# Fitting a minibinder to a bacterial zinc transporter

How can one small protein complement a surface that mixes acidic, basic and hydrophobic side chains? That is the problem posed by this helical site on a bacterial zinc transporter, approached here with an 81-residue minibinder. Nothing is tested at the bench: all structures and effects on binding are model predictions.

Target sequence: MSHHDHDDHHHNDGHAHAHSHSHHHDHAPAEMSFPEKMIKLLDHWIKHNDEHAKTYKGWADQARQNHLGRAALLIEEAAAMNLAVNEKFEQARALVDKK

Starting binder: SSPRGRRIRQALAATLASRLRNMIKEVEKEGKSALPLVERILATVKAMIASIYKRIPEKQKEELDRLVKELEETIAKTKAQ

Modelled complex:
């Protein structure tokens, strides 16, 4: 029985047996690199902030129609701030993606 | 210059224009009592405009410049009353 997976003995300096390899435990889900994780997270944040900004704009419109014009101005400000946050996230994403 | 980044900046510029129009309407409707809030929000709007100004279409730059000027004139008229 000797055969194929046979080690070459004068490579104690090398190695042993090819069979082992996968000494990694099988964990495909853990193979995303940190930059890839960051890109997915930033894409997720951008999408959610965009949805929130649209919701805020809709409720600001309702507030204005119901004589709450100053509250509407503040809610519109919050929506604009979410879009400004998304612009920062997009810049960050571009830097992660370029490296 | 990614397409999504461009869309985000252009959406922000459009939102800021809409906000400026609504701020003008609030001052015109409510007079001096709206000014403390409107002036505070205007400072924030100007900072956001500045952060994207060089990276938005010329037509949006022109619209934002006009609306800021119109709001500032409306504020000045209201203070003089």
């Amino acid at each position: 029985m000797s055969h194929h997976d046979h080690d070459d003995h004068h490579h104690n300096d090398g190695h042993a047996h090819a069979h082992s390899h996968s000494h990694h435990h099988d964990h495909a889900p853990a193979e995303m690199s940190f930059p890839e994780k960051m890109i997915k997270l930033l894409d997720h944040w951008i999408k959610h902030n965009d949805e929130h900004a649209k919701t805020y704009k809709g409720w600001a419109d309702q507030a204005r129609q119901n004589h709450l014009g100053r509250a509407a101005l503040l809610i519109e400000e919050a929506a604009a701030m979410n879009l400004a946050v998304n612009e920062k996230f997009e810049q960050a994403r571009a830097l992660v993606d370029k490296k | 210059s990614s397409p999504r980044g461009r869309r985000i900046r252009q959406a922000l510029a459009a939102t800021l224009a809409s906000r400026l129009r609504n701020m003008i309407k609030e001052v015109e409707k409510e007079g001096k009592s709206a000014l403390p809030l409107v002036e505070r929000i205007l400072a924030t709007v100007k900072a956001m405009i500045a952060s994207i100004y060089k990276r938005i279409p010329e037509k949006q730059k022109e619209e934002l410049d006009r609306l800021v000027k119109e709001l500032e004139e409306t504020i000045a008229k209201t203070k003089a009353q």

Each step mutates the reference, meaning the best design so far, and is compared with it. Mutations are discarded unless stated otherwise. Mutated residues belong to the binder, and the partners they touch belong to the target.

## Step 1: Thr15 to Asp, Glu58 to Gln

Problem: Thr15, in the binder's first helix, hydrogen-bonds to target Lys57 and rests against Ala80 and Leu83. Glu58, in the third helix, has no lasting partner. True or false: these mutations would cost some binding.

Solution: False; predicted binding improves greatly, and this becomes the reference. Asp15 forms a salt bridge with Lys57, while Gln58 stays unengaged. The new charge pair is the likelier cause, though it is not tested alone.

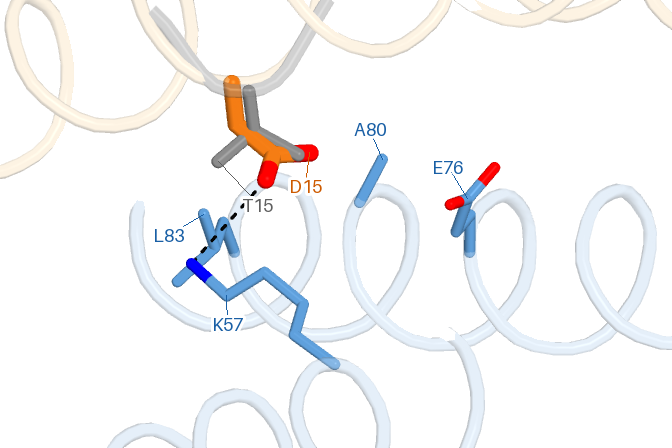
Thr15 to Asp near Lys57, Glu76, Ala80 and Leu83, with the old side chain gray, the new one orange and target residues blue. Each close-up shows one of several predicted models, with close polar atoms joined by dashes; only those that persist from model to model count as bonds in the text.

## Step 2: Arg4 to Trp, Glu26 to Leu

Problem: In the first helix, Arg4 forms salt bridges with target Asp43 and Glu90, and Glu26 with Arg70. Might this variant be expected to bind more poorly?

Solution: Yes, much poorer binding is expected. Trp4 finds no stable partner, and Leu26 lies against Arg70 without complementing its charge. Losing charge pairs at both ends of the helix probably hurts.

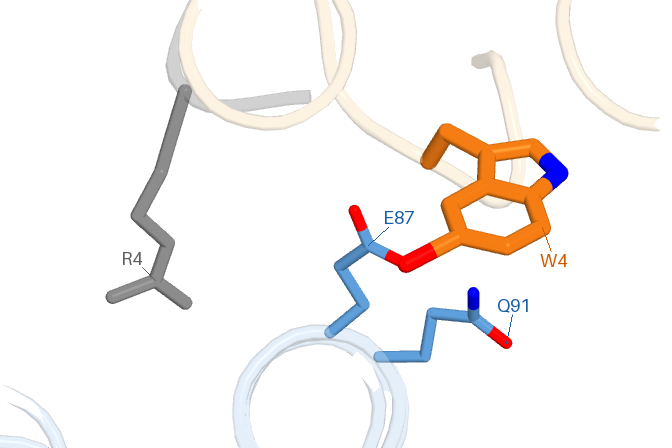
Arg4 to Trp near target Glu87 and Gln91, with the old binder overlaid on the new pose.

## Step 3: Ser2 to Arg, Ala34 to Glu

Problem: Ser2, in the opening loop, hydrogen-bonds to target Glu90. Ala34, in the second helix, grazes Arg70. After these mutations, how well does the binder bind?

Solution: Far less well, by prediction. Arg2 loses hold of Glu90. Glu34 pairs with Arg70, but binder Glu26 and Glu30 stop doing so, suggesting that the added acid merely competes.

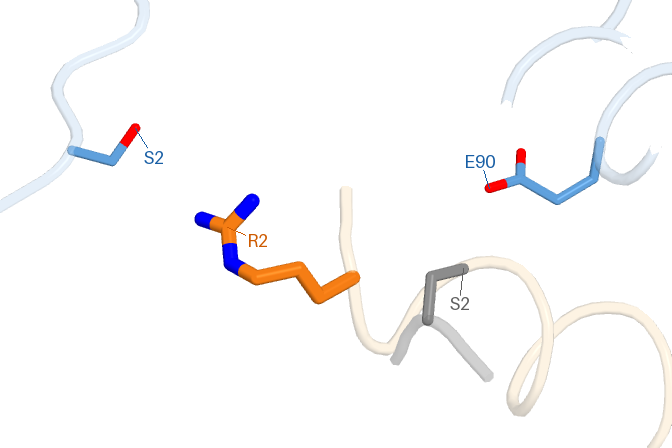
Ser2 to Arg, shown with target Glu90 and the target's own Ser2.

## Step 4: Ser33 to Glu

Problem: Ser33, in the second helix, hydrogen-bonds to target Arg70. State whether glutamate is favourable or unfavourable for binding.

Solution: Unfavourable, the model says. Glu33 gains a salt bridge with Arg70, but the hydrogen bonds and binder Glu26's bridge disappear. Arg70 seems to have enough acidic partners already.

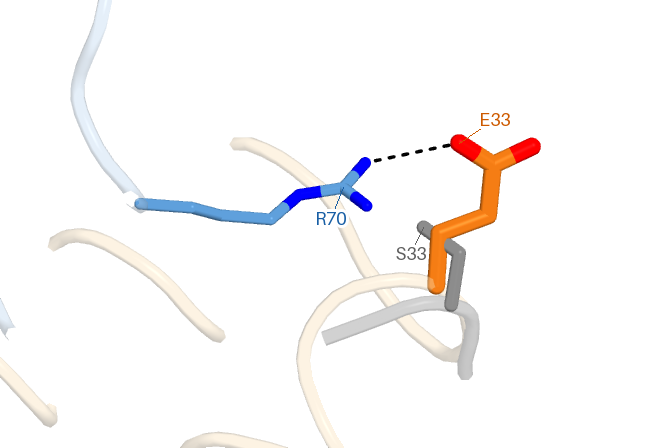
Ser33 to Glu beside target Arg70.

## Step 5: Ile8 to Glu, Thr44 to Val

Problem: Ile8, in the first helix, lies against target Asn86, Glu87 and Glu90. Thr44, in the second, hydrogen-bonds to Glu77. If you tried these mutations, what would you anticipate?

Solution: A decline in predicted binding. Glu8 brings negative charge near Glu90, and Val44 lacks the hydroxyl that bonded to Glu77. Either could be responsible.

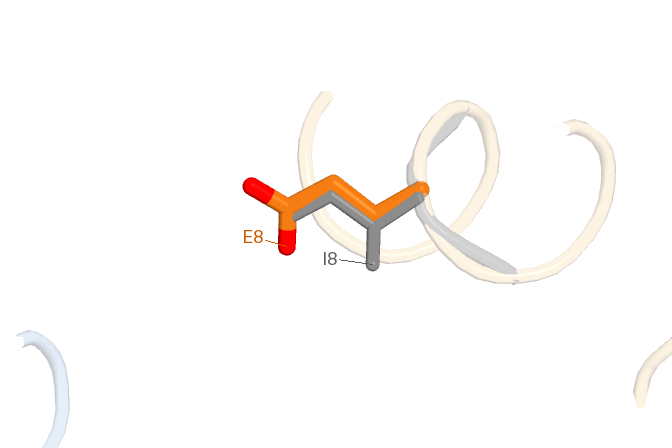
Ile8 to Glu, with the old binder overlaid on the new pose and no target residue close enough to draw.

## Step 6: Arg9 to Lys

Problem: Arg9, in the first helix, forms a salt bridge with target Glu87. True or false: lysine would cost some binding.

Solution: True, and the predicted loss is large. Lys9 keeps the bridge, so its own contacts do not explain this. The binder's second helix does lose some packing against target Glu77 and Met81.

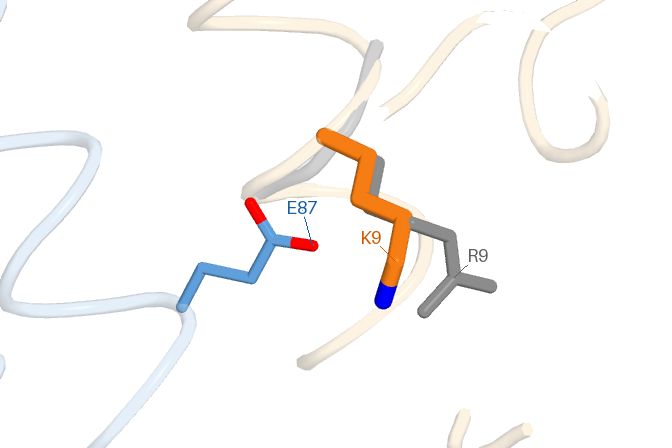
Arg9 to Lys beside target Glu87.

## Step 7: Leu37 to Met

Problem: Leu37, in the second helix, sits against target Arg70 and Leu74. Might the methionine variant be expected to bind more poorly?

Solution: No; it should bind better, and it becomes the reference. Met37 touches the same residues, so the reason is unclear, although an unbranched, flexible chain may fit more comfortably.

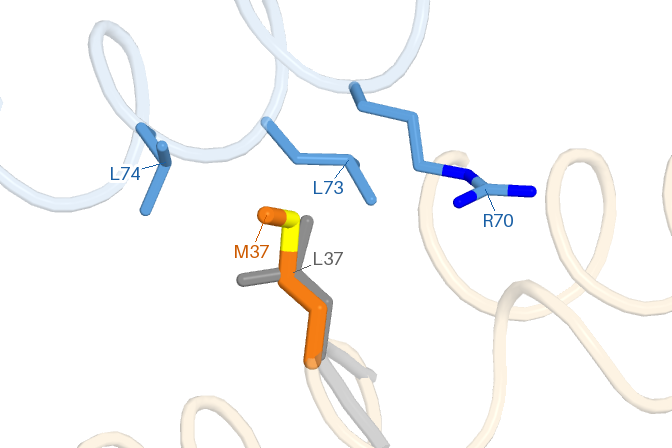
Leu37 to Met among target Arg70, Leu73 and Leu74.

## Step 8: Ala34 to Thr, Met48 to Asn

Problem: Ala34 skims target Arg70, while Met48, further along the second helix, covers Ala80, Met81 and Ala84. After these mutations, how well does the binder bind?

Solution: Probably much less well. Thr34 remains peripheral, but Asn48 loses the hydrophobic patch, for which it is presumably too short and polar.

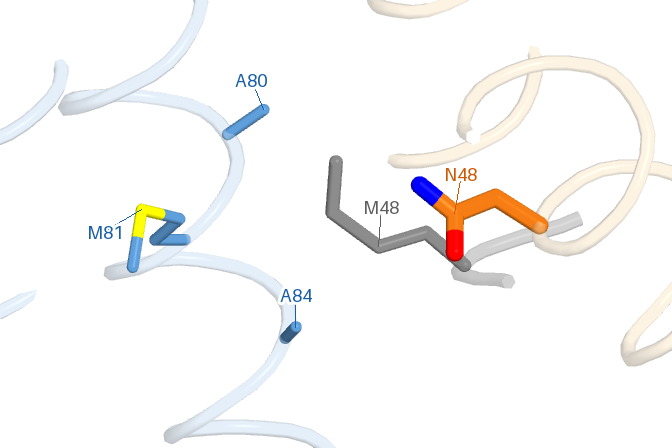
Met48 to Asn near target Ala80, Met81 and Ala84.

## Step 9: Leu12 to Pro, Arg19 to Val

Problem: In the first helix, Leu12 nestles against target Ala80, Leu83 and Ala84, and Arg19 leans on Glu76. State whether these mutations are favourable or unfavourable.

Solution: Strongly unfavourable, as modelled. Val19 still meets Glu76, but Pro12 keeps only Leu83, and binder Arg4 loses its salt bridges. Proline may distort the helix.

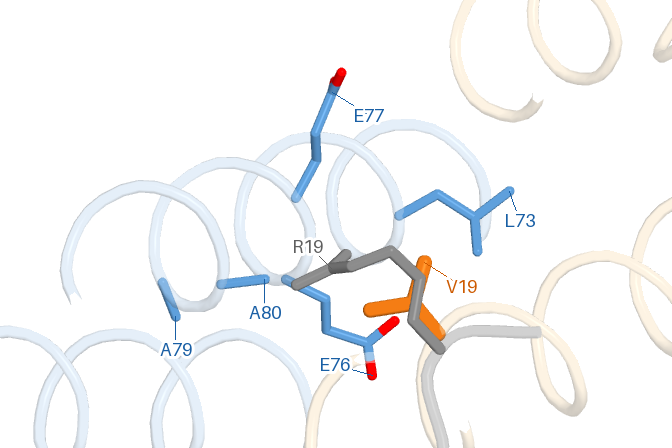
Arg19 to Val near target Leu73, Glu76, Glu77 and Ala80.

## Step 10: Ser18 to Lys, Arg19 to Leu

Problem: Ser18, in the first helix, has no regular partner, and Arg19 leans on target Glu76. If you tried these mutations, what would you anticipate?

Solution: A predicted improvement, making this the reference. Lys18 forms a salt bridge with Asp61. Leu19 spreads across Leu73, Glu76 and Glu77, a wider reach than valine's. Added charge pairing and added packing may both contribute.

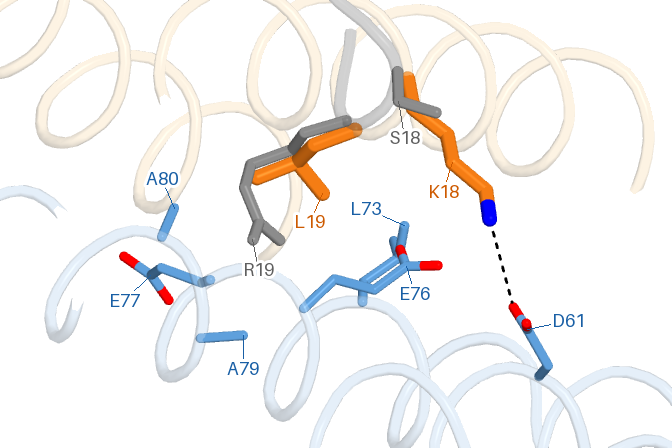
Arg19 to Leu and Ser18 to Lys near target Asp61, Leu73, Glu76 and Glu77.

## Step 11: Leu12 to Ser, Glu26 to Met

Problem: Leu12 covers target Ala80, Leu83 and Ala84. Glu26 lies along Gly69 and Leu73 and pairs with Arg70. True or false: these mutations would cost some binding.

Solution: True, predicted binding falls. Ser12 reaches only Leu83, and Met26 keeps the packing without the salt bridge. Either loss could matter.

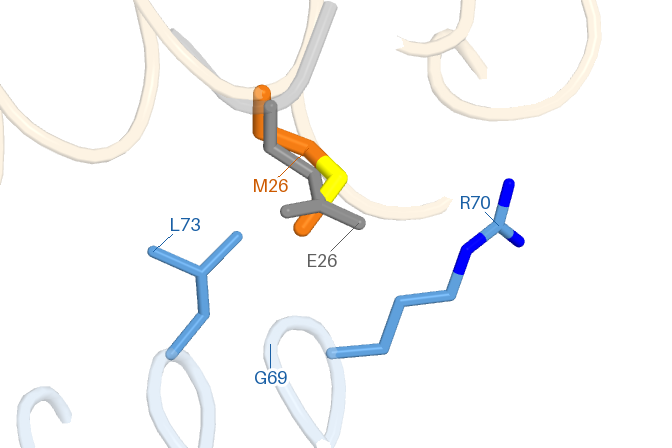
Glu26 to Met beside target Gly69, Arg70 and Leu73.

## Step 12: Pro36 to Ala

Problem: Pro36, in the second helix, makes no persistent contact with the target. Might the alanine variant be expected to bind more poorly?

Solution: No; binding should be similar, and the reference stands. Ala36 is equally uninvolved. Binder Glu26 loses its bridge to target Arg70, so that bridge is apparently not always essential.

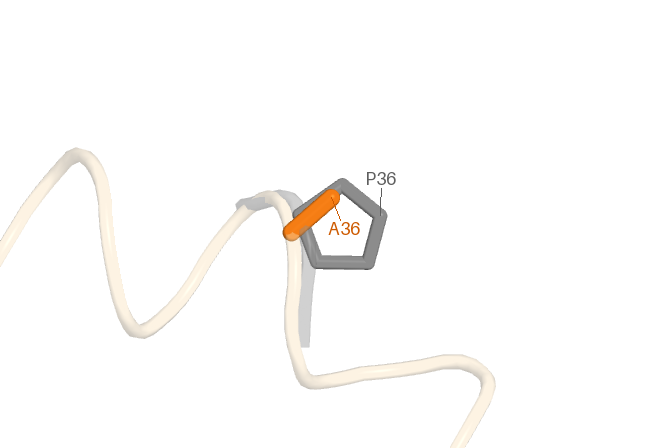
Pro36 to Ala, with no target residue near enough to show.

## Step 13: Leu12 to Lys, Leu16 to Phe

Problem: Leu12 occupies the target's hydrophobic patch, and Leu16, a helical turn away, brushes Ala80. After these mutations, how well does the binder bind?

Solution: Much less well, the model predicts. Phe16 settles against Ala80, while Lys12 gives up Ala80 and Ala84 and pairs with Glu87. A salt bridge seems a poor substitute for leucine's fit, though the bulky ring may also interfere.

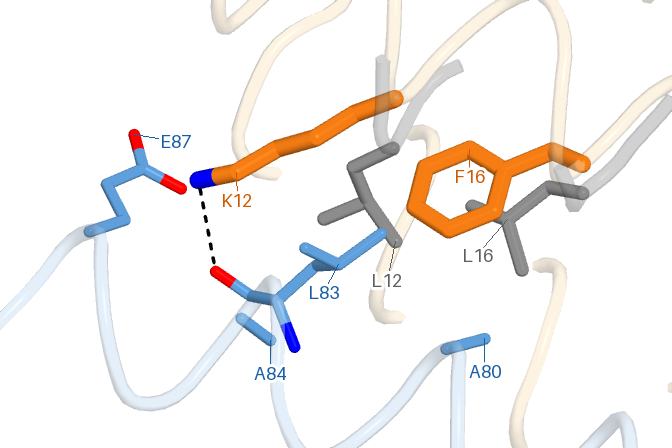
Leu12 to Lys and Leu16 to Phe near target Ala80, Leu83, Ala84 and Glu87.

## Step 14: Arg4 to Tyr, Ala11 to Gly

Problem: Arg4 bridges target Asp43 and Glu90 and touches Ile46. Ala11, in the same helix, just reaches Leu83. State whether these mutations are favourable or unfavourable.

Solution: Unfavourable in the prediction. Tyr4 only skims the acids, failing like tryptophan to replace the positive charge. Gly11 remains marginal and may loosen the helix.

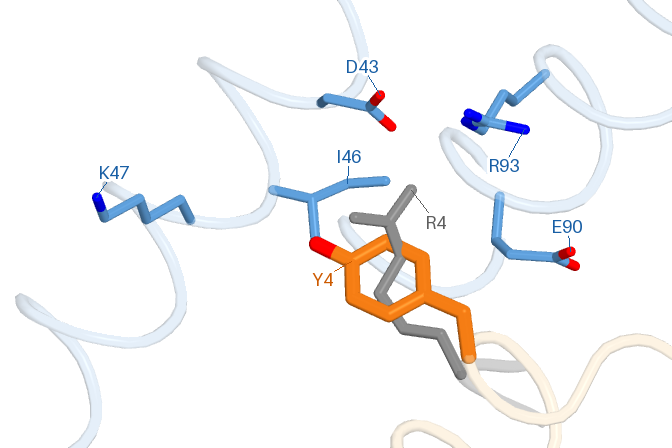
Arg4 to Tyr near target Asp43, Ile46, Glu90 and Arg93.

## Step 15: Gly5 to Leu, Arg9 to Tyr

Problem: Gly5, early in the first helix, grazes target Glu90, and Arg9 pairs with Glu87. If you tried these mutations, what would you anticipate?

Solution: A computed decline. Leu5 adds packing against Glu87, Glu90 and Gln91, but Tyr9 offers Glu87 a hydrogen bond in place of a salt bridge. Losing arginine may outweigh the added surface.

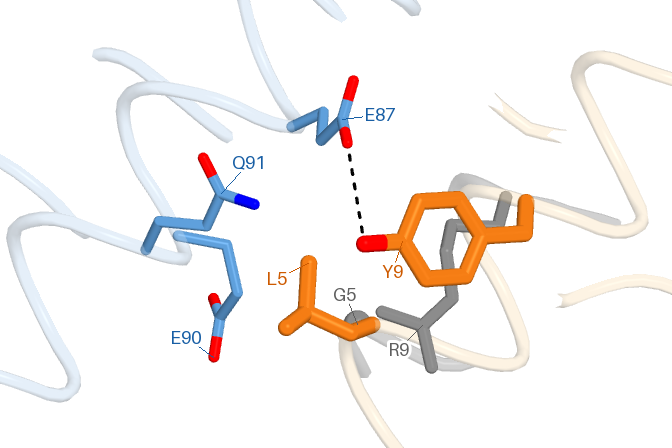
Arg9 to Tyr and Gly5 to Leu near target Glu87, Glu90 and Gln91.

## Step 16: Arg9 to Tyr, Glu26 to Asp

Problem: Arg9 pairs with target Glu87, and Glu26 with Arg70. True or false: these mutations would cost some binding.

Solution: True, predicted binding drops sharply. Tyr9 merely rests on Glu87. Asp26 turns to Arg64, abandoning Gly69, Arg70 and Leu73, so glutamate's length may matter alongside its charge.

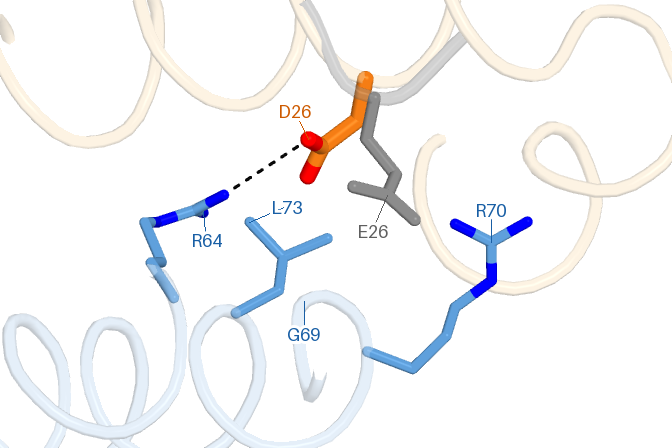
Glu26 to Asp near target Arg64, Gly69, Arg70 and Leu73.

## Step 17: Leu12 to Tyr, Glu26 to Arg

Problem: Leu12 spans target Ala80, Leu83 and Ala84, while Glu26 engages Arg70. Might this variant be expected to bind more poorly?

Solution: Yes, far poorer binding is expected. Tyr12 misses Ala80 and Arg26 loses Arg70. An oversized ring and a positive charge near target arginines are both plausible causes.

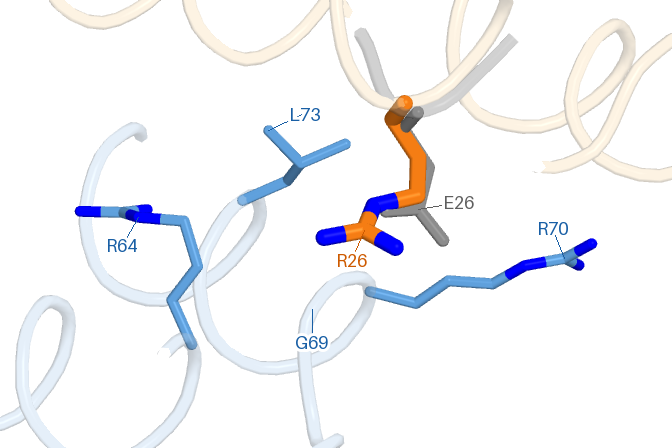
Glu26 to Arg near target Arg64, Gly69, Arg70 and Leu73.

## Step 18: Arg9 to Glu, Leu12 to Met

Problem: Arg9 pairs with target Glu87, next to the patch under Leu12. After these mutations, how well does the binder bind?

Solution: Probably less well. Glu9 sets like charge against Glu87, which should repel it. Met12, like every replacement tried for this leucine, loses Ala80.

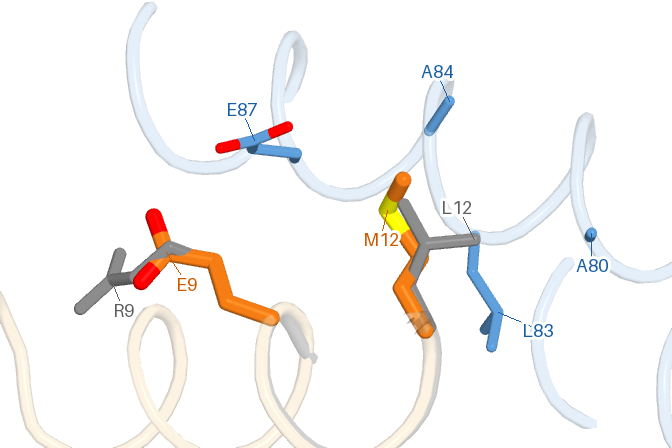
Leu12 to Met and Arg9 to Glu near target Ala80, Leu83, Ala84 and Glu87.

## Step 19: Met37 to Glu, Val38 to Leu

Problem: Met37 contacts target Arg70 and Leu74, and neighbouring Val38 brushes Leu73. State whether these mutations are favourable or unfavourable.

Solution: Neither; they look neutral in the model, and the reference stands. Glu37 keeps only Leu74, while Leu38 now lies against Leu73. Gain and loss may cancel.

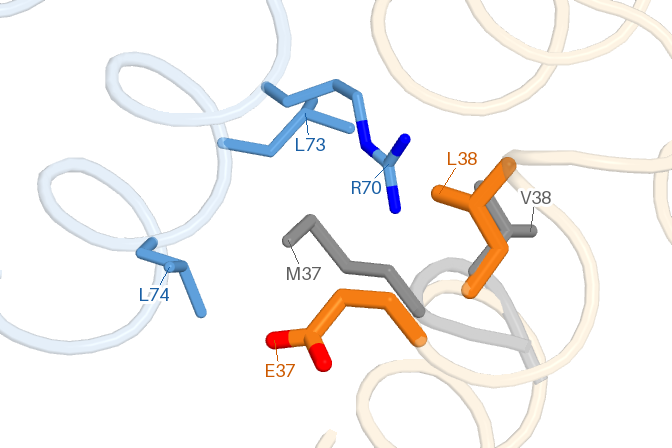
Met37 to Glu and Val38 to Leu near target Arg70, Leu73 and Leu74.

## What the target asks of a binder

The best design comes from step 10 and carries Thr15 to Asp, Ser18 to Lys, Arg19 to Leu, Leu37 to Met and Glu58 to Gln. It is predicted to bind far better than the starting design, with a confidently modelled interface.

Final binder: SSPRGRRIRQALAADLAKLLRNMIKEVEKEGKSALPMVERILATVKAMIASIYKRIPQKQKEELDRLVKELEETIAKTKAQ

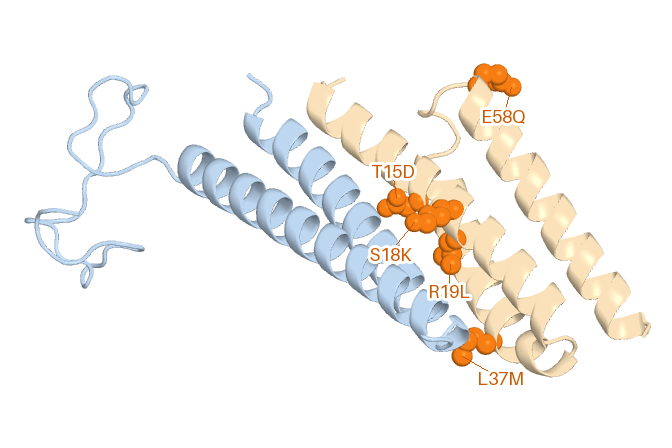
The final complex, with the target pale blue, the binder pale orange and the side chains changed from the start as orange spheres.

The predictions favour a hydrophobic centre. Binder Leu12 and Met48 cover the patch around target Ala80 and Ala84, while Leu19, Met37 and Ile41 gather around Leu73 and Leu74. Around this centre they favour matched charges: binder Arg4 with target Asp43 and Glu90, Arg9 with Glu87, Asp15 with Lys57, Lys18 with Asp61, and Glu26 and Glu30 with Arg70. The small hydroxyl side chains of binder Ser2, Ser33 and Thr44 supply hydrogen bonds.

On the binder, they argue against aromatics at position 4, acids at 8 and 9, extra acids crowding target Arg70, replacing Leu12 or Glu26, and a short polar residue at 48. Most of these lessons come from paired mutations and remain inferences. Even keeping a charge is no guarantee, since Arg9 to Lys alone sharply lowers predicted binding.